# Fitting a nanobody to the helices of FlgN

We began with a nanobody lying across the helices of the bacterial flagellar protein FlgN, touching them with all three CDR loops and part of its framework. Every structure and binding effect here was predicted by computation, and none was measured.

Target: MKSVRGEFVRKLGCLRLELQHLEESLRTNNLSGIEDQSRSIQDLLLDLVKQQRKLTRAEQLSLRPRFASLREDALHSLEVARRILDDSLEAMLVLVKSVQETSGYGRDAQGTSIMVDRKA

Starting nanobody, numbered sequentially along the chain: QVQLQESGGGSVQAGGSLRLSCVASGSTSGIKMVDWYRQAPGKQRELVAGITGSGYTYYGDFVKGRFTISRDNAKNTVYLQMDSLKPEDTAVYYCAAGTRDGNFHKPNYWGHGTQVTVSS

Co-folded model of the target and the binder:
């Protein structure tokens, strides 16, 4: 069973790769990539949980720094995703305001006009 | 299909160095991860090192900074630099690849292996 720890370490590498792919898919609005990588990440996480129970306590302790590193990478990917969403929302608000200015809709939807105001 | 060819194995005295090469050919665009494994007589195959398509690296615990994995994308080649070799490092070393069309969560292509022998 020496290969259990090696296989676990390799799967942590797989997870890191898919997090990087997801970040790229988010940046490029690649919807099929986002879906595929999210499913792959879910499958990897389920398998890692199952495999964690096969590790000895000594092996679990030796992997602590890799978990800390993975946590940092995941937090970074989440921050990138949040920034991409903020930028996309800003672009959408500009578009909605532009449509409202050409159609006159913004005046009729006065309760939401602040969100559709275009900045100069 | 992917073909993997190892080279660089041989005999060396303890404390010496070797550099292993793994050249990939065929449908290489789908390769997500490349790993080095080793198998000593009477032992199970174990992970030595791996590298993802994005350049993230990971190592087996026994490596302890003695080995370095790297990649030259222009040559479709992955290297394993092995320094401070010990008799315990004597094994057949295998290059392995995980591809998108297989379950890259584990390797699905293997080389034939190269013998490394470290004498005291």
């Amino acid at each position: 069973m020496k290969s259990v720890r090696g296989e676990f370490v390799r799967k942590l590498g797989c997870l890191r790769l898919e997090l990087q792919h997801l970040e790229e898919s988010l940046r490029t609005n690649n919807l099929s990539g986002i879906e595929d990588q999210s499913r792959s990440i879910q499958d990897l996480l389920l398998d890692l949980v199952k495999q964690q129970r096969k590790l000895t306590r000594a092996e679990q302790l030796s992997l602590r720094p890799r978990f800390a590193s993975l946590r940092e990478d995941a937090l970074h990917s989440l921050e990138v995703a949040r920034r991409i969403l903020d930028d996309s929302l800003e672009a959408m608000l500009v578009l909605v305001k532009s449509v409202q200015e050409t159609s006159g809709y913004g005046r009729d939807a006065q309760g939401t006009s602040i969100m559709v105001d275009r900045k100069a | 299909q992917v073909q993997l060819q190892e080279s660089g194995g041989g005999s060396v005295q303890a404390g010496g160095s070797l550099r292993l090469s793994c050249v990939a050919s065929g449908s290489t665009s789908g390769i997500k991860m490349v790993d080095w494994y080793r198998q000593a007589p009477g032992k199970q195959r174990e992970l030595v090192a791996g590298i993802t398509g994005s350049g993230y690296t990971y190592y087996g615990d026994f490596v302890k900074g003695r080995f370095t994995i790297s990649r030259d994308n222009a040559k479709n080649t992955v290297y394993l630099q092995m320094d401070s070799l010990k008799p315990e490092d004597t094994a057949v070393y295998y290059c392995a690849a995980g591809t998108r069309d297989g379950n890259f969560h584990k390797p699905n292509y293997w080389g034939h292996g190269t013998q490394v022998t470290v004498s005291s």

At the centre sat the target's R10. The binder's D35 formed a salt bridge with it, M33 and P107 lay against it, and F104 and H105 held it through backbone hydrogen bonds. Alongside, CDR2 spread T52, S54, Y56 and Y58 over the target helix from V9 to Q20, while framework D61 paired with the target's R5 and R66.

## T52F, F104L and K106W

This candidate gave a large loss in predicted affinity. The binder's T52 had rested on target L17, and F104 on target C14 and E18, while K106 only grazed R10. No reliable pose emerged to show what the replacements did.

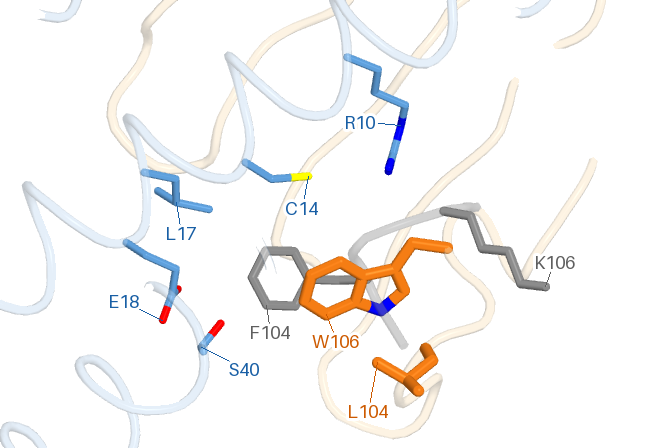
F104L and K106W are overlaid on the earlier pose, with old side chains gray, new ones orange, and target residues including R10, C14 and E18 blue. The close-ups each come from a single predicted structure, whose polar contacts are dashed; only those that persist from model to model count as bonds in the text.

## S54D, Y56H and Y59H

Predicted binding deteriorated against the start. In CDR2, S54 had hydrogen-bonded to target Q20 and Y56 to target R16, with Y59 at the margin. The shorter histidine may have fallen short of R16, though the new pose was uncertain.

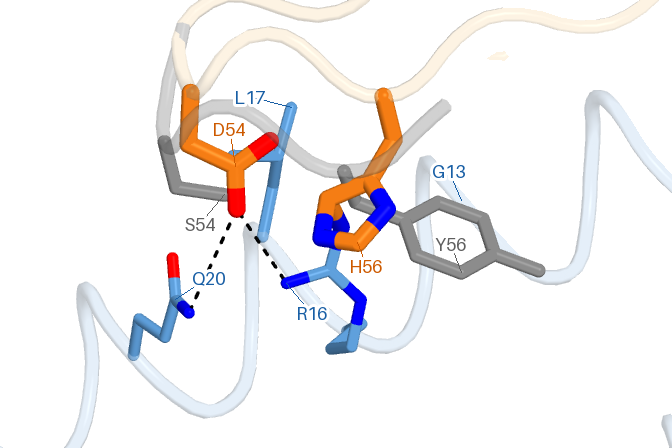
Y56H and S54D appear with target G13, R16 and Q20.

## S54V, Y56K and G98I

These mutations hurt predicted binding badly and left no dependable pose. Valine lacked the hydroxyl that S54 had offered target Q20, and lysine may have been repelled by target R16. In CDR3, G98 had only brushed the target's R10.

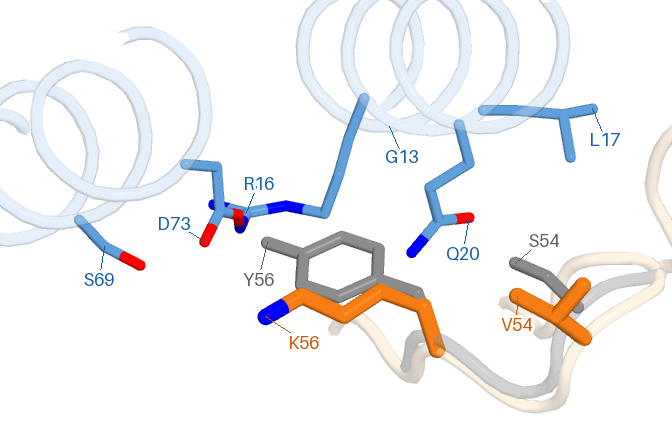
Y56K and S54V are overlaid on the earlier pose near target R16 and Q20.

## T52S, Y58Q and Y59L

With these CDR2 mutations in place, modelled binding was far weaker than at the start. The Y58 ring had covered target V9, R10 and G13. Glycine leaves a helix face open to a flat ring, which glutamine perhaps could not imitate, but the pose was unresolved.

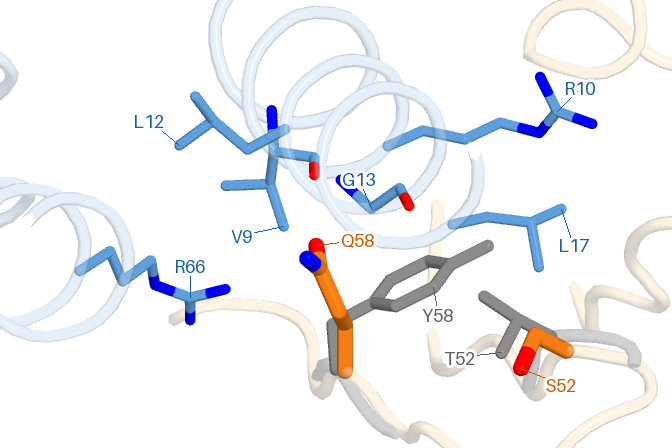
Y58Q and T52S are superimposed on the earlier pose beside target V9, G13 and L17.

## Y56I, H105N and P107T

This variant brought a steep loss in predicted affinity, with no trustworthy pose. It altered two binder loops together: Y56 had bonded to target R16, H105 had reached target S40 and L44, and P107 had leaned on R10. Any of these could have mattered.

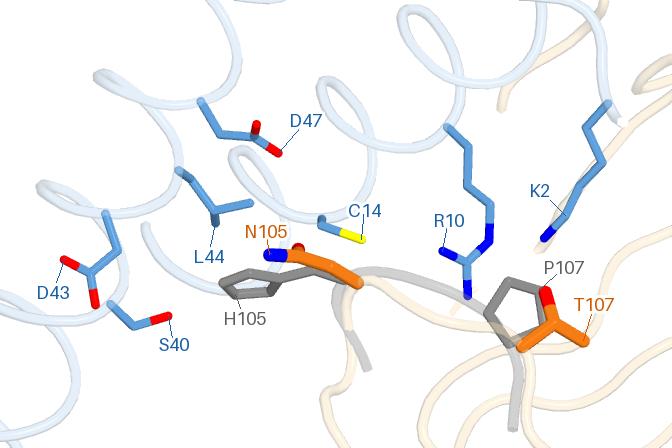
H105N and P107T appear with target R10, S40 and L44.

## Y56T, Y58F and Y59N

Computed binding deteriorated sharply from the start. The binder kept a ring at 58 but lost the one at 56, which had covered target G13 and R16. Threonine may have been too small, although no firm pose confirmed this.

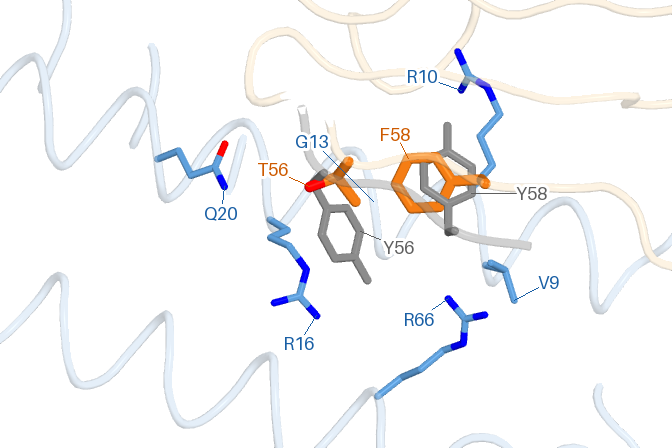
Y58F and Y56T are shown with target V9, G13 and R16.

## T52R, Y58A and G98S

These mutations hurt predicted binding severely, and the binder could not be placed reliably. Arginine put a long, charged chain where T52 had met the target's hydrophobic L17, and alanine removed the ring over target V9 and G13. Both were plausible costs.

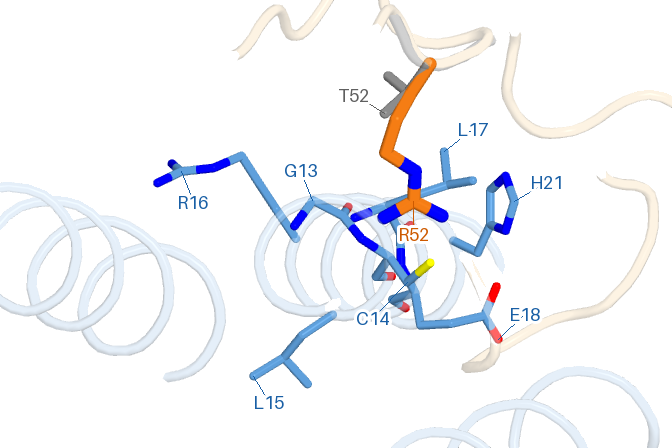
T52R is laid onto the earlier pose among target G13, R16 and L17.

## G30S, F104L and K106R

With this trio in place, predicted binding was much weaker, and the pose unclear. The binder's G30 had made no lasting contact and K106 very little, so suspicion fell on losing the F104 ring from target C14 and E18.

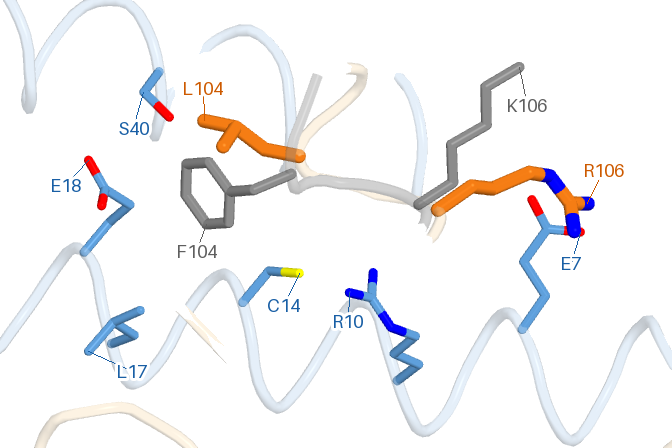
F104L and K106R are overlaid on the earlier pose near target R10, C14 and E18.

## M33E, Y56F and Y58S

The result was a large loss in computed affinity, without a settled pose. In CDR1, M33 had nestled against target R10, G13 and C14. Glutamate might pair with arginine, but burying its charge could have been costly, and the binder also lost Y56's hydroxyl and Y58's ring.

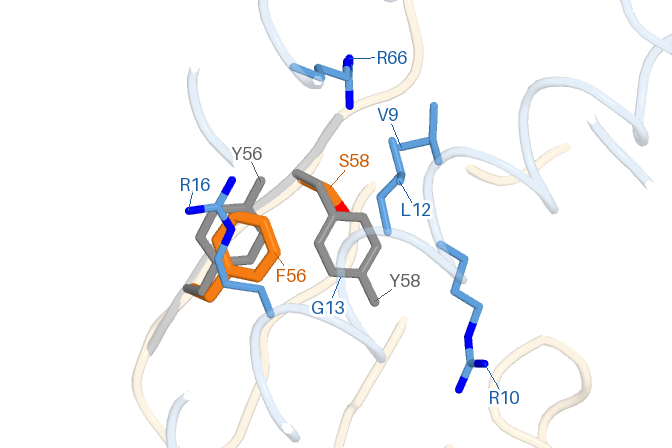
Y56F and Y58S are superimposed on the earlier pose with target V9, G13 and R16.

## Y58F, Y59F and F104L

Predicted binding deteriorated greatly against the start, still the best design so far. These looked like mild mutations: CDR2 shed hydroxyls, and the binder residue against target C14 stayed hydrophobic. Exact shape may have mattered, but there was no reliable pose to inspect.

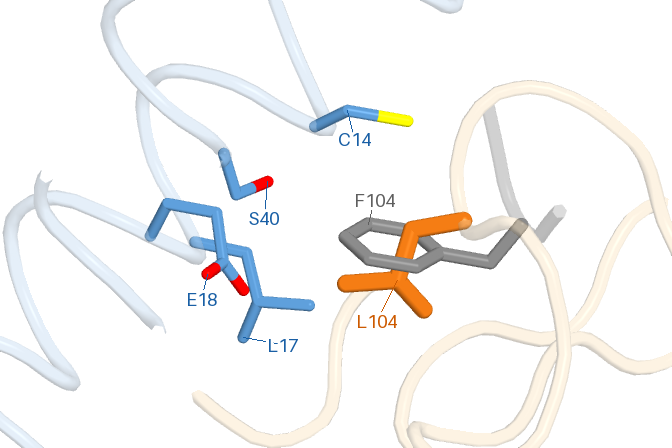
F104L appears with target C14, L17 and E18.

## T28I, G53H and S54T

These mutations helped predicted binding, and all were carried forward. Where the binder's G53 had hardly reached target L17, histidine lay against it and hydrogen-bonded to target H21. T54 kept the bond to target Q20 and added packing, consistent with retaining a hydroxyl while gaining a methyl. Binder M33 also reached L17, while I28 made no steady contact. The CDR2 pair seemed the likelier cause, though neither was tested alone.

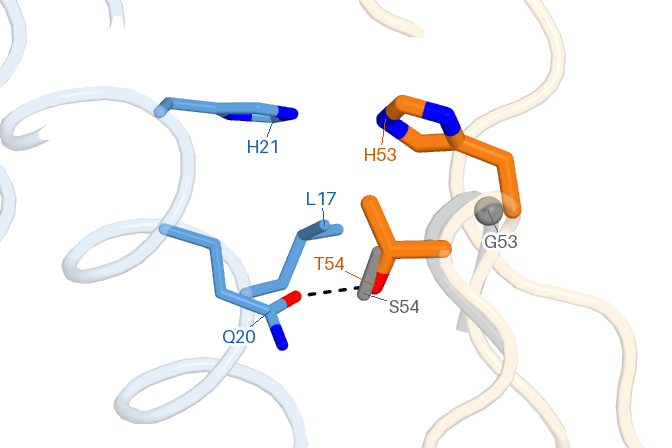
S54T and G53H are shown with target L17, Q20 and H21.

## P107Q

With P107Q in place, predicted binding was stronger than for the best design so far, and the mutation was kept. Proline had simply rested on target R10. Glutamine preserved that contact and extended its amide from CDR3 to hydrogen-bond with target K2 and E7.

The framework joined in, Y37 bonding to target E7 and R45 pairing backbone to backbone with target M1. This grip on the target's N-terminus apparently outweighed losses elsewhere, including binder K32's contact with H21 and H105's bond to S40.

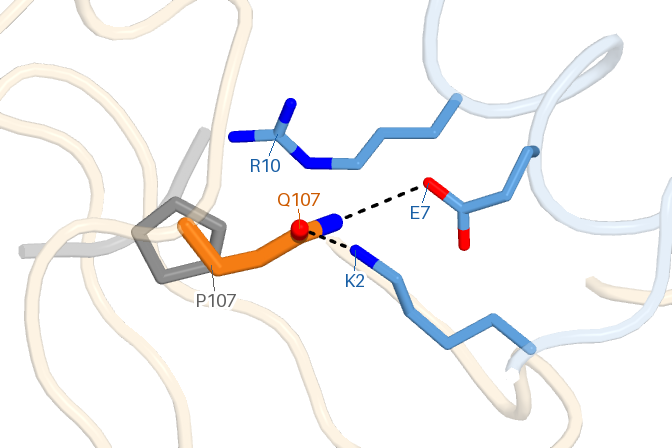
P107Q appears with target K2, E7 and R10.

## H105V

The H105V variant came out about level in predicted affinity and was not kept. By now this CDR3 histidine touched target C14 and L44 and bonded to E18; valine retained only the backbone bond to R10. Elsewhere, binder R100 gained a salt bridge to target E18, and N103 and F104 reached target D43, while binder D35 lost its bridge to R10. Gains and losses may have cancelled.

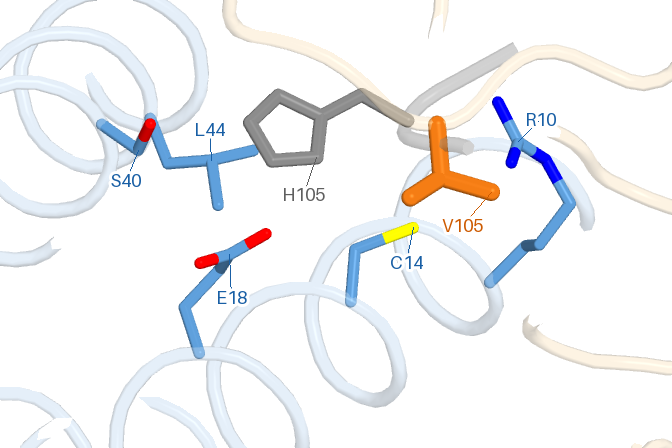
H105V is shown with target R10, C14, E18 and L44.

## T54P, Y58G and F104L

Modelled binding deteriorated steeply against the best design so far, leaving no credible pose. Proline removed the binder hydroxyl that met target Q20, glycine removed the ring over V9 and G13, and leucine replaced the ring on C14, L17 and E18. Proline and glycine may also have reshaped CDR2.

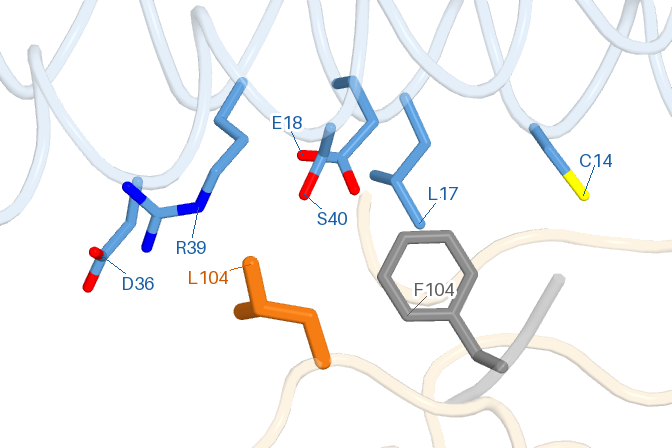
F104L is laid onto the earlier pose beside target C14, L17 and E18.

## H53S, G102N and N103G

This combination helped predicted binding and was carried forward. Serine gave up binder H53's packing on target L17 and its bond to H21. In CDR3, however, where neither 102 nor 103 had held a steady contact, N102 now hydrogen-bonded to target S40 and D43, and G103 skimmed the surface. Binder R100 formed salt bridges with target E18 and D36, although D61 lost its bridge to R66. Glycine perhaps let the loop settle onto this acidic patch, but no single mutation could be credited.

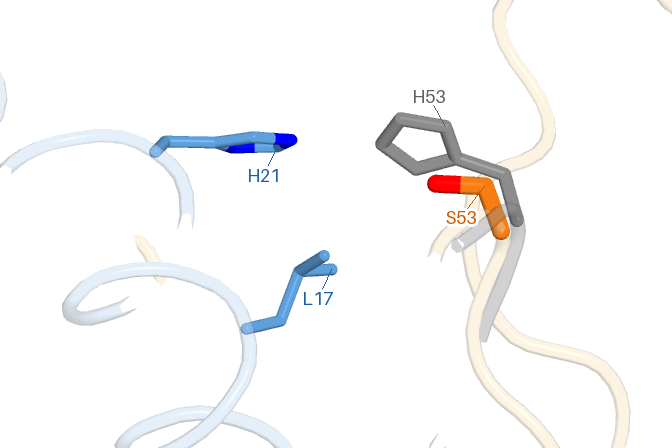
H53S appears with target L17 and H21.

## Y56F, R100Y and F104L

With these mutations in place, predicted binding was far weaker than for the best design so far, and no clear pose emerged. Tyrosine removed the charge that binder R100 had offered target E18 and D36, a likely cost. F104, by then against target D43, L44 and D47, lost its ring, and Y56, beside target R16, lost its hydroxyl.

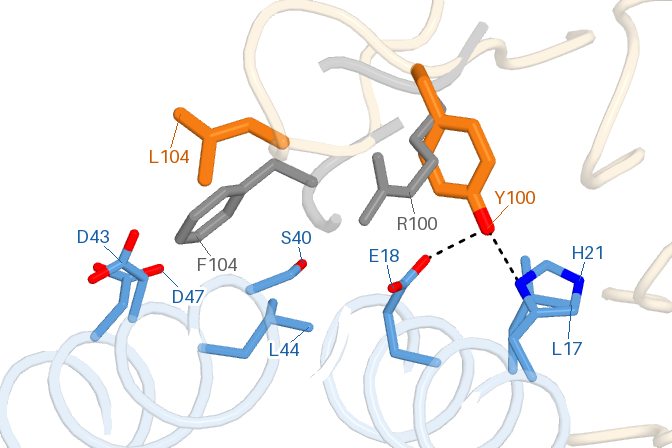
R100Y and F104L are shown with target E18, S40, D43 and L44.

## What the predictions favored

The best design overall carried T28I, H53S (originally glycine), S54T, G102N, N103G and P107Q. It was predicted to bind far better than the start, with a confidently modelled interface.

Final nanobody: QVQLQESGGGSVQAGGSLRLSCVASGSISGIKMVDWYRQAPGKQRELVAGITSTGYTYYGDFVKGRFTISRDNAKNTVYLQMDSLKPEDTAVYYCAAGTRDNGFHKQNYWGHGTQVTVSS

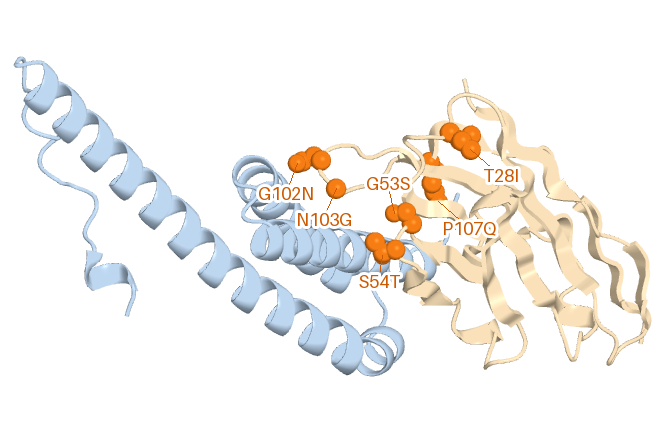
The whole complex shows the target in pale blue and the binder in pale orange, with side chains that differ from the start as orange spheres.

So what did FlgN want? The predictions favored a binder that surrounded target R10, with an acid at 35, a flexible hydrophobic chain at 33, and backbone bonds from 104 and 105, where valine served about as well as histidine. Along the helix, they favored tyrosines at binder positions 56 and 58 over target G13, a compact threonine at 52 against L17, and a small hydroxyl-bearing residue at 54 for Q20.

In CDR3, they favored arginine at 100 and asparagine at 102 for the target's acidic patch, phenylalanine at 104, and glutamine at 107 reaching toward the target's N-terminus, the only gain traced to a single mutation.

As for what to avoid, every candidate that replaced binder T52, Y56 or Y58, or carried F104L, fared worse. Those mutations always came with others, so individual blame remained uncertain, but the predictions favored keeping that core intact and adding polar contacts around it.